Client: The target is a DUF6036 domain-containing protein from bacteria, possibly only one domain of it, and the binder is a 77-residue minibinder. These are the two chains.

Target sequence: MLTSPDFRDLLKIFKKHSIRYLVVGGYAVMKYSEPRFTKDLDVLIATDQENANGVYSALKEFGAPLENLTAEDFAHKGYFYQMGRPPLRVDIMMSIPGVDFDEVWQNREVVILDDLQIFFISRADLIRAKEASGRPQDKIDAENLKKAGQLD

Starting binder sequence: NEELRENRERMVELAREMRKAIEEGDKEKFREAYEEFVEVKREYYANYYASDADDEPEWYPVFFLMDKFMPDFFDDQ

In silico complex, binder last:
Amino acid sequence: MLTSPDFRDLLKIFKKHSIRYLVVGGYAVMKYSEPRFTKDLDVLIATDQENANGVYSALKEFGAPLENLTAEDFAHKGYFYQMGRPPLRVDIMMSIPGVDFDEVWQNREVVILDDLQIFFISRADLIRAKEASGRPQDKIDAENLKKAGQLD
Amino acid sequence: NEELRENRERMVELAREMRKAIEEGDKEKFREAYEEFVEVKREYYANYYASDADDEPEWYPVFFLMDKFMPDFFDDQ
Repeated sequence: MLTSPDFRDLLKIFKKHSIRYLVVGGYAVMKYSEPRFTKDLDVLIATDQENANGVYSALKEFGAPLENLTAEDFAHKGYFYQMGRPPLRVDIMMSIPGVDFDEVWQNREVVILDDLQIFFISRADLIRAKEASGRPQDKIDAENLKKAGQLD
Repeated sequence: NEELRENRERMVELAREMRKAIEEGDKEKFREAYEEFVEVKREYYANYYASDADDEPEWYPVFFLMDKFMPDFFDDQ
């Protein structure tokens, strides 16, 4: 899980800039459910101006392509930023359906990988987001997450 | 690789066009830019896997997708 050095490097820089973020998507599903192959790092961020400024600065330090973007773009819910380096992709999401960042942040799970604290959305909040999404794969993920949680 | 560079440059340009279309509320401009972006992205991946990618830049924009996060922009009212 999170075996790419590029993903770890990005999250280290997020830590350096005190970014409030949550890993969501495929890596979060993998954490709570069945293994799956994913090349994407999906991150939900807080969208207060301080966090958006930090994310912009962190991405700039990382070497991300930010042409014609500003820090304010990372405060606009309903947008997301994607950057790629095949076969890898990073998705930075300013919102996802069905959840509020401040609420799910309080429920976050912490995983430690090589002395790096990595923040994950909780299983319960991931299920809520997947159920609110309406996409067929997300409904499948929500059901799998519920089944895995029942076997605690 | 010149084809990969041209693909990346076009994707950046189309991402800018999509953002401008959102700011202007221009649904047709957005749709046209998005459709070309998808095509260019497909070409980029095909060219990338068909070539030696050692000299590619670290990261390129794939940029904004709106279909599930921008309902009001495309709402029929």

Where on the target does the binder sit?

Consultant: Mostly along a target strand, F80 to G84, and the loops around it. Binder residues 60 to 64 form a strand beside it, with Y60 and V62 making backbone hydrogen bonds to the target's G84 and Q82. Just before that strand, the binder's W59 rests among the target's D6, F62, P65, M83, G84, R85 and V90. From the binder's helix 1, R19 forms a salt bridge with the target's D73, while helix 2 lays Y44, Y45 and Y48 against the target's P86. All of this, structures and binding verdicts alike, is computed by prediction; nothing here is measured.

Client: The first step is F64→G, in the middle of the binder's strand. What does losing that ring do?

Consultant: It is expected to enhance affinity, so this becomes the baseline. F64 lies against the target's F80. G64 has no side chain to offer, but its backbone hydrogen-bonds with F80, and the neighbouring V62 now touches F80 as well. R16 loses its contact with the target's N68. A likely reason is size: without the bulky ring, the two strands may pair more closely.

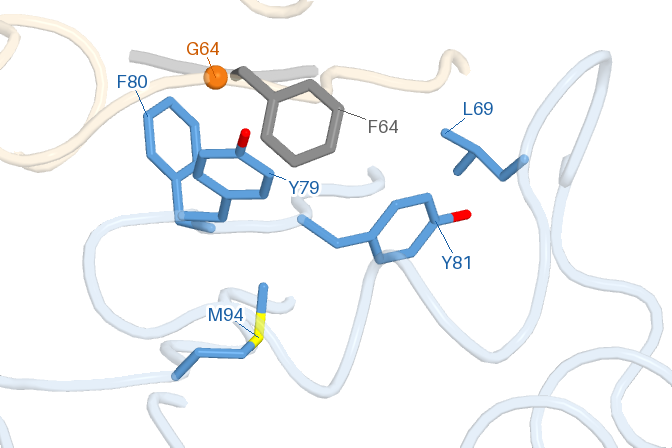
Close-up of F64→G, with the old side chain in gray, the new residue in orange and the target's L69, Y79, F80, Y81 and M94 in blue. These views use one predicted model apiece and draw its polar contacts as dashes; a bond that most other predictions lack is treated as absent in the text.

Client: Next, M66→S + K68→D, in the loop after the strand. Does the pair help?

Consultant: Yes, the double mutant is expected to be a stronger binder, and it is carried forward. M66 touches the target's G78, F80 and M93; S66 gives up that greasy contact but keeps the backbone hydrogen bond to G78. K68 has no steady partner, whereas D68 reaches the target's P97 and forms a salt bridge with R135. Opposite charges probably favor the aspartate, though the step doesn't separate the two mutations.

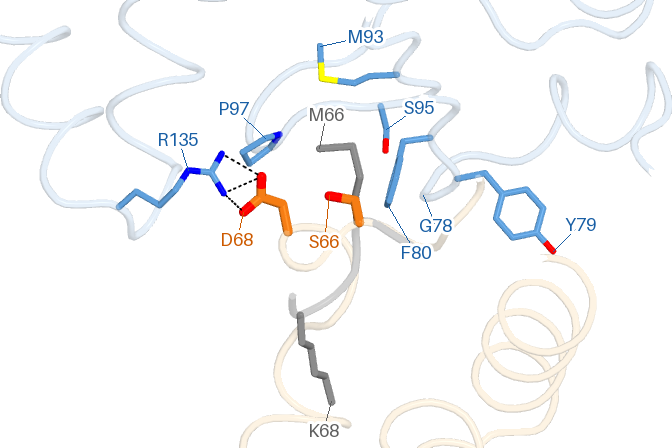
Close-up of M66→S + K68→D near the target's G78, Y79, F80, M93, S95, P97 and R135.

Client: Now A15→G + G64→S. One is on helix 1, the other returns to the strand. How does that fare?

Consultant: It is expected to reduce affinity severely, so the baseline stays. In the baseline, A15 only grazes the target's Y79, and G64 holds its backbone hydrogen bond to F80. With both mutations the prediction no longer settles on a trustworthy binding arrangement, so there are no new contacts to read. Which mutation does the harm remains open.

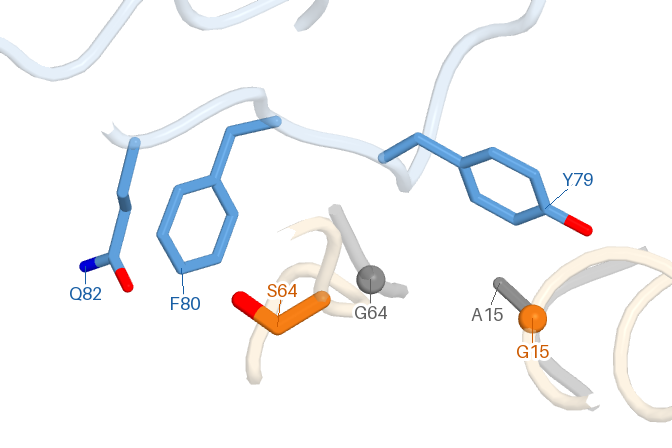
Close-up of A15→G + G64→S, with the target's Y79, F80 and Q82.

Client: What about R19→I, on helix 1?

Consultant: The isoleucine version is expected to be a far weaker binder, and the baseline is unchanged. R19 lies against the target's H76 and Y79, and its side chain hydrogen-bonds to the backbone of K77. With I19, the model again finds no binding arrangement it can trust. Isoleucine is uncharged and its side chain cannot hydrogen-bond, which may be why it is a poor substitute.

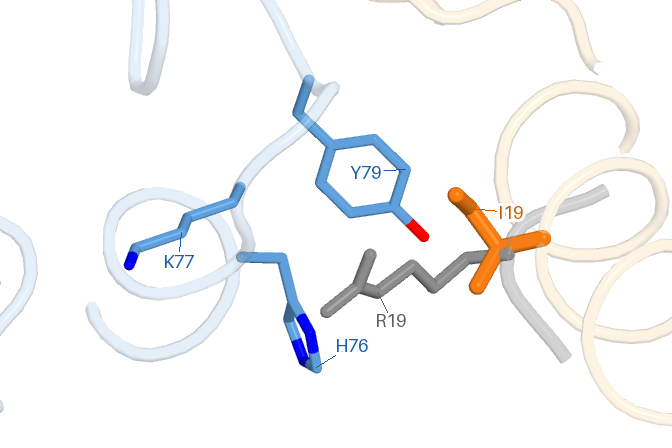
Close-up of R19→I beside the target's H76, K77 and Y79.

Client: Y45→F on helix 2 removes a single hydroxyl. Does that matter?

Consultant: It is expected to enhance affinity, and F45 joins the baseline. The contacts don't say why. In the current baseline neither Y45 nor F45 has a steady target partner. Elsewhere, P57 picks up the target's P65, and W59 trades P65 for L88, while E9 loses a hydrogen bond to N68. Those shifts are mixed, so the gain is best taken as unexplained.

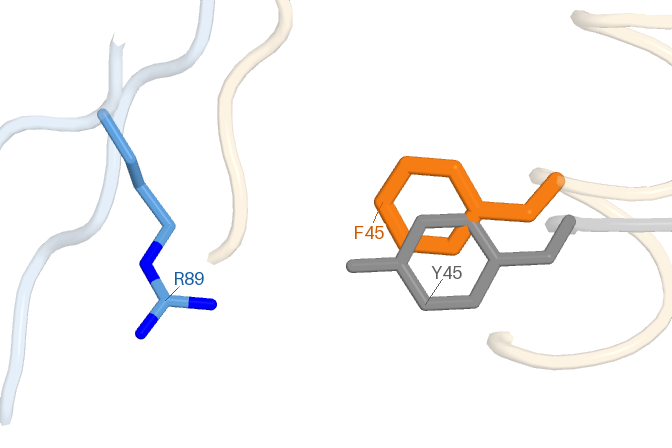
Close-up of Y45→F, with the target's R89.

Client: The next step is G64→I + D68→E. Isoleucine suits strands, and glutamate keeps the charge. Is that enough?

Consultant: No, this pair is expected to reduce affinity by a large margin, and the baseline stays. I64 touches the target's Y79, but the backbone hydrogen bond to F80 is gone. E68 finds no steady partner, where D68 touches P97. The whole pose shifts too, with V12 moving from the target's L69 to E67. Isoleucine's bulk may be what disturbs the strand pairing, but the two mutations arrive together, so neither can be blamed alone.

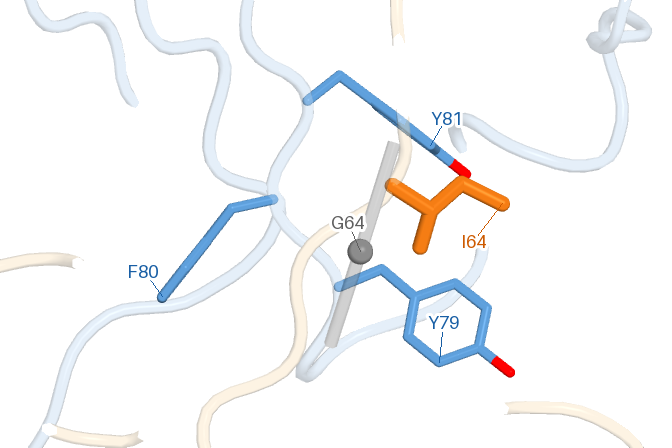
Close-up of G64→I, with the target's Y79, F80 and Y81.

Client: Then E9→I + R19→Q, both on helix 1. E9 sits near a target residue of the same charge, so is the swap worthwhile?

Consultant: It is expected to be a much weaker binder, so nothing changes in the baseline. I9 does remove the like charge facing the target's E67, and it touches both E67 and N68. At the other position, R19 rests against H76 and Y79, while Q19 keeps only Y79. Glutamine is polar but uncharged, and that may make it a poor stand-in for arginine. The step itself cannot divide the loss between the two.

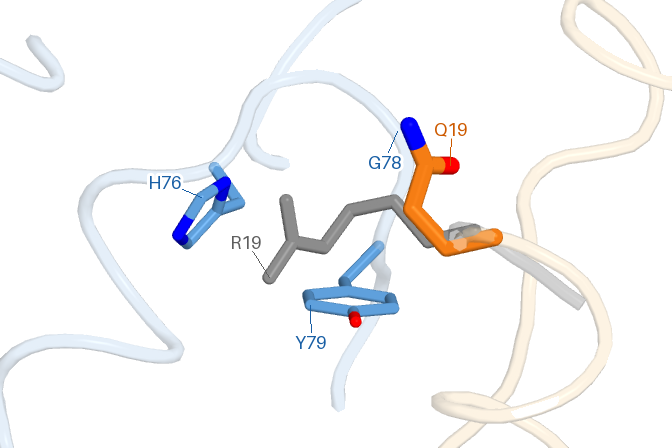
Close-up of R19→Q, with the target's H76, G78 and Y79.

Client: And V12→I + D52→Y, one on each helix?

Consultant: This pair is expected to enhance affinity greatly, and it becomes the baseline. The direct contacts hardly account for it. I12 meets the same target residues as V12, N68 and L69, and position 52 has no steady target contact before or after. Around them, Y48 gains the target's P86 and W59 regains P65, while E58 loses its salt bridge with R85. Isoleucine's slightly larger greasy surface may suit L69, but the credit belongs to the pair.

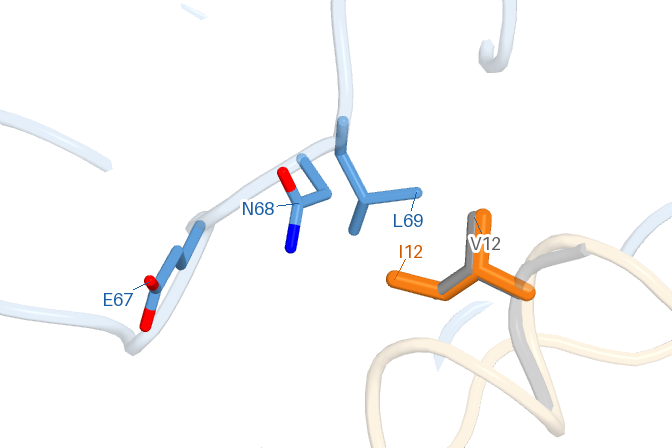
Close-up of V12→I, with the target's E67, N68 and L69.

Client: Now P61→K + F69→Y, on the strand and in the loop that follows it.

Consultant: The double mutant is expected to be a weaker binder, and the baseline holds. On paper it loses nothing at either site. K61 still touches the target's P65 and Y81 and adds a side-chain hydrogen bond to the backbone of E67, while Y69 stays against K77 and G78 just as F69 does. Even Y60 and F63 gain contacts. So the contacts don't explain the result, and a new hydrogen bond is no guarantee of a better prediction.

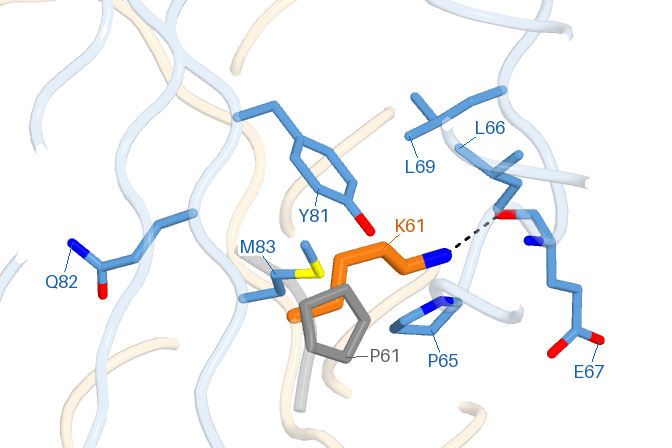
Close-up of P61→K, with the target's P65, L66, E67, L69, Y81, Q82 and M83.

Client: E58→D, just before W59, keeps the charge and shortens the side chain. Is it harmless?

Consultant: Far from it: affinity is expected to fall sharply, and the baseline stays. Yet both E58 and D58 do no more than brush the target's G84 and R85. The visible losses are elsewhere, where R19 drops its hydrogen bond to the backbone of K77 and Y49 leaves P86. The shorter side chain may alter how this loop sits, but the contacts don't settle it.

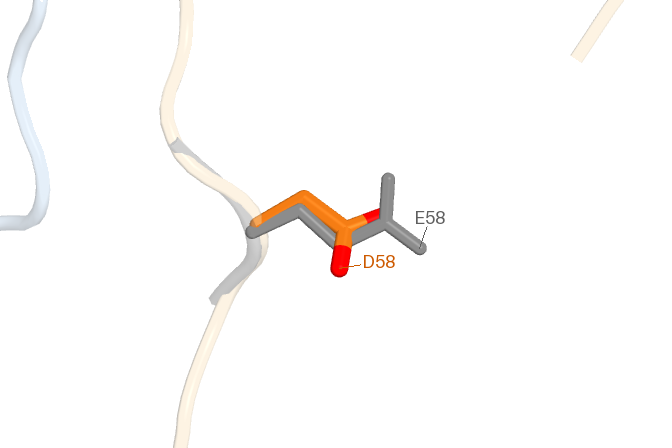
Close-up of E58→D, with no target residue near enough to be drawn.

Client: R19→L next. Leucine is greasy, but roughly as long as this spot might need.

Consultant: It is expected to be a far weaker binder, so R19 remains in the baseline. This single mutation is informative, because L19 still lies against the target's H76 and Y79. What it lacks is the arginine's hydrogen bond to the backbone of K77. Polarity and charge therefore seem to matter here, beyond filling space. The salt bridge between D68 and the target's R135 also disappears, along with L65's contact with G78.

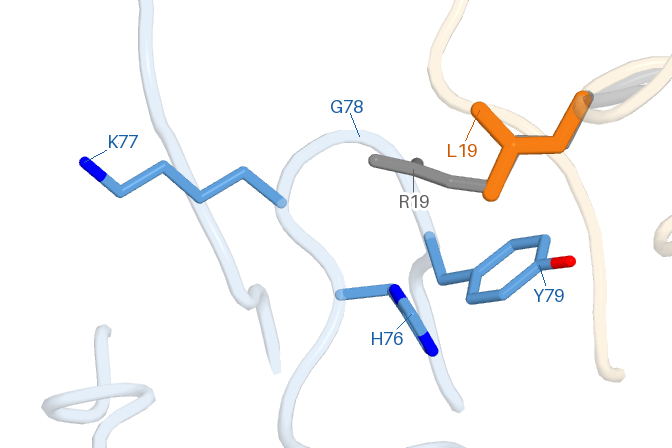
Close-up of R19→L, with the target's H76, K77, G78 and Y79.

Client: K41→R, on helix 2, swaps one positive charge for another. Any effect?

Consultant: The arginine is expected to reduce affinity, and the baseline is kept. Neither K41 nor R41 has a steady target contact. F63 gains the target's F80, while D67 loses a salt bridge with R135. That lost bridge may contribute, but nothing at position 41 itself explains the drop.

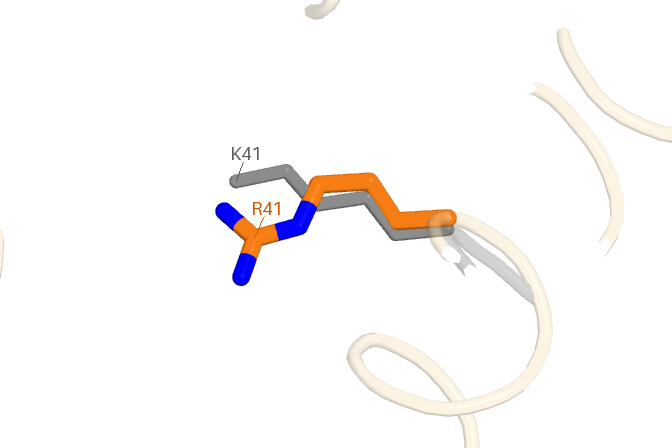
Close-up of K41→R, with no target residue near enough to be drawn.

Client: This step is F69→Y by itself. Does it behave as it does alongside P61→K?

Consultant: It does: Y69 alone is also expected to be a weaker binder, and the baseline stays. Its contacts with the target's K77 and G78 are the same as those of F69. The one chemical difference is the added hydroxyl, whose polarity may be unwelcome here. This also means the earlier pair tells us little about K61, since Y69 is unfavorable without it.

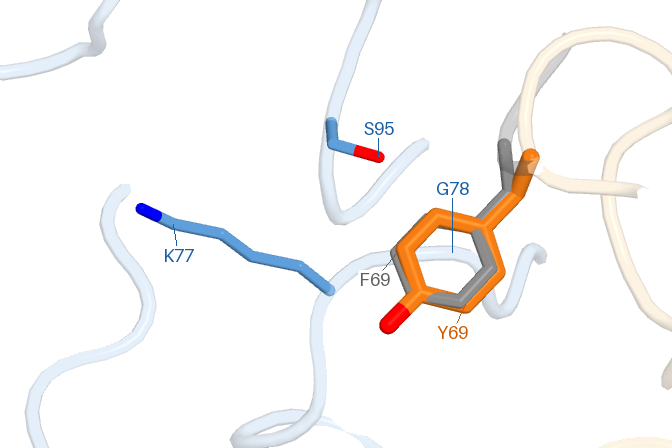
Close-up of F69→Y, with the target's K77, G78 and S95.

Client: What if position 15 goes large, with A15→R?

Consultant: That is expected to reduce affinity drastically, and the baseline is unchanged. A15 just skims the target's Y79, and with R15 no dependable binding arrangement emerges. Arginine is far bigger than alanine and charged, so crowding against the target is a plausible cause, though there is no reliable pose to confirm it.

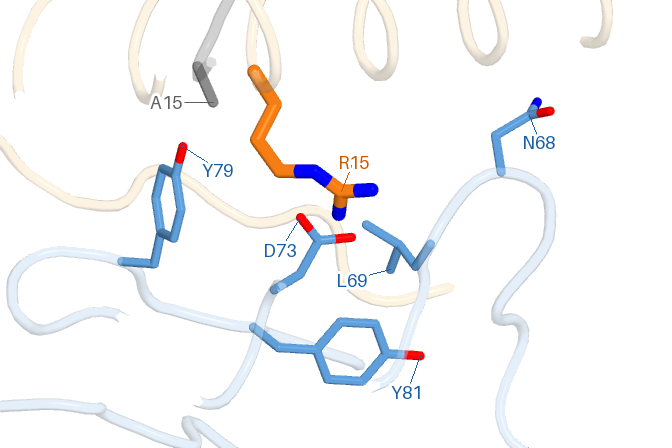
Close-up of A15→R laid onto the earlier design's pose, with the target's N68, L69, D73, Y79 and Y81.

Client: Y60→W trades one aromatic for a larger one at the start of the strand. Better or worse?

Consultant: Neither; affinity is expected to stay about the same, so Y60 stays in the baseline. Both residues touch the target's Q82 and G84 and keep the backbone hydrogen bond to G84. W60 adds M83, R89 and a side-chain hydrogen bond to G84's backbone, but it gives up P86, and Y48 loses P86 as well. Gains and losses may simply cancel.

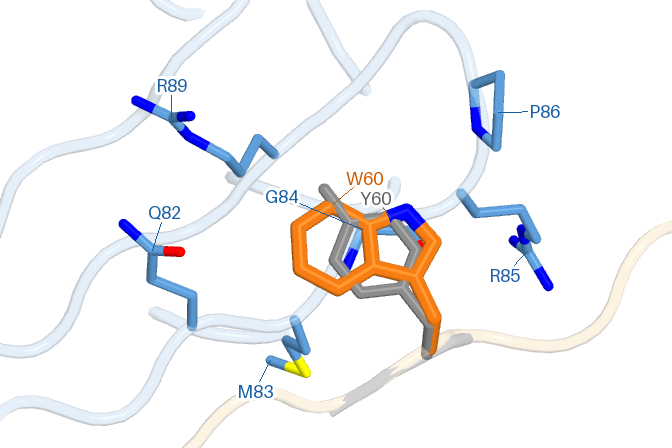
Close-up of Y60→W, with the target's Q82, M83, G84, R85, P86 and R89.

Client: R16→Q, on helix 1, keeps polarity but drops the charge. Can it cope?

Consultant: Apparently not: Q16 is expected to be a far weaker binder, and the baseline keeps R16. That arginine forms a salt bridge with the target's D73, and its side chain hydrogen-bonds to the backbone of N68. Q16 only skims D73 and Y79. Without a positive charge it cannot make the salt bridge, which is the likeliest reason for the loss.

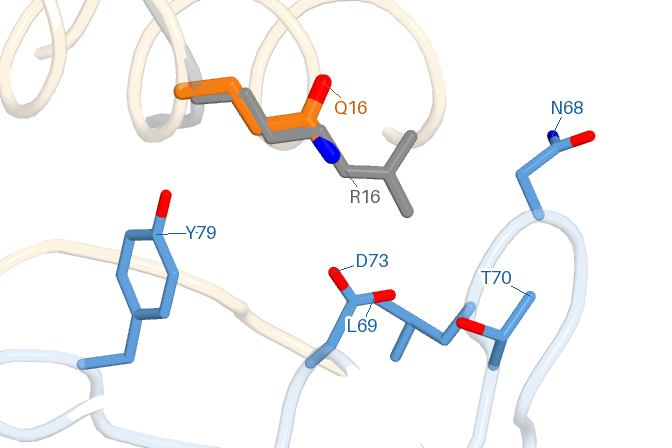
Close-up of R16→Q, with the target's N68, L69, T70, D73 and Y79.

Client: Could R19→L + Y60→W work together where neither helps alone?

Consultant: No, the combination is expected to reduce affinity heavily, and the baseline stands. W60 makes the same contacts as it does alone, including the extra hydrogen bond to G84. L19 holds only the target's Y79, with H76 and the hydrogen bond to K77 both lost. Since W60 alone is neutral and L19 alone is very unfavorable, the loss of the arginine probably dominates.

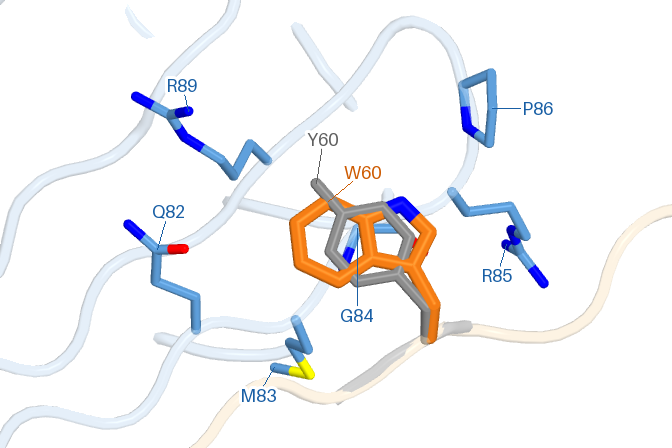
Close-up of Y60→W from the R19→L + Y60→W step, with the target's Q82, M83, G84, R85, P86 and R89.

Client: And D68→G, which strips the side chain from that loop position?

Consultant: It is expected to be a weaker binder, so D68 is retained. D68 touches the target's P97 and forms a salt bridge with R135, and G68 does neither. S66 gains a side-chain hydrogen bond to the backbone of G78, but that doesn't make up the difference. The missing negative charge is the natural explanation.

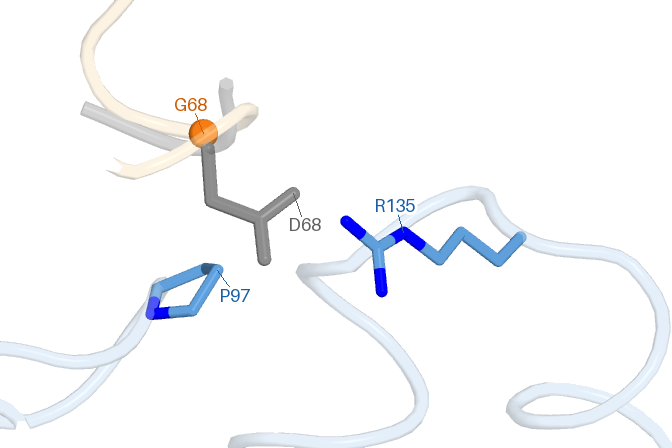
Close-up of D68→G, with the target's P97 and R135.

Client: So which design comes out best?

Consultant: The baseline set by V12→I + D52→Y, which nothing after it surpasses. It also carries F64→G, M66→S, K68→D and Y45→F, and it is expected to be a far stronger binder than the starting design.

Best design sequence: NEELRENRERMIELAREMRKAIEEGDKEKFREAYEEFVEVKREYFANYYASYADDEPEWYPVFGLSDDFMPDFFDDQ

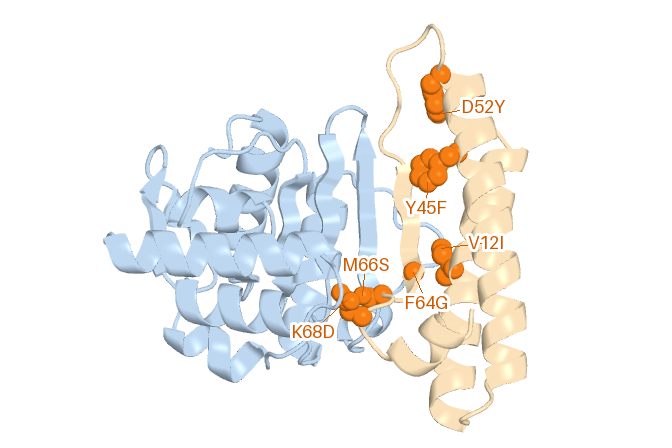
The whole complex of the best design, target in pale blue and binder in pale orange, with the side chains that differ from the start shown as orange spheres.

Client: What does this target want from a binder?

Consultant: The predictions favor a strand laid along the target's F80 to G84, with positive charge on one side and negative on the other. On helix 1, arginine is favored at 16, facing D73 and N68, and at 19, beside H76, K77 and Y79. Leucine at 19 is very unfavorable by itself, and isoleucine is too; glutamine also fails there, though only alongside E9→I. In the loop after the strand, aspartate at 68 suits R135, and removing it costs affinity.

Client: And the greasy and small positions?

Consultant: At 64, glycine is favored over phenylalanine; serine and isoleucine also do badly, but each arrives with a second mutation. Position 15 appears to want alanine: arginine fails alone, while glycine is tested only in a pair. Phenylalanine is preferred to tyrosine at 69, and either tyrosine or tryptophan serves at 60. W59 has the broadest set of target contacts, so it looks worth keeping, though no step tests it. Isoleucine at 12 fits beside L69, but its benefit is not separated from that of Y52.

Client: What should a designer avoid?

Consultant: Replacing the helix 1 arginines with uncharged residues, adding bulk at 15, and assuming that a conservative swap is safe. E58→D and K41→R both keep their charge and are still expected to weaken binding, for reasons the contacts don't make clear.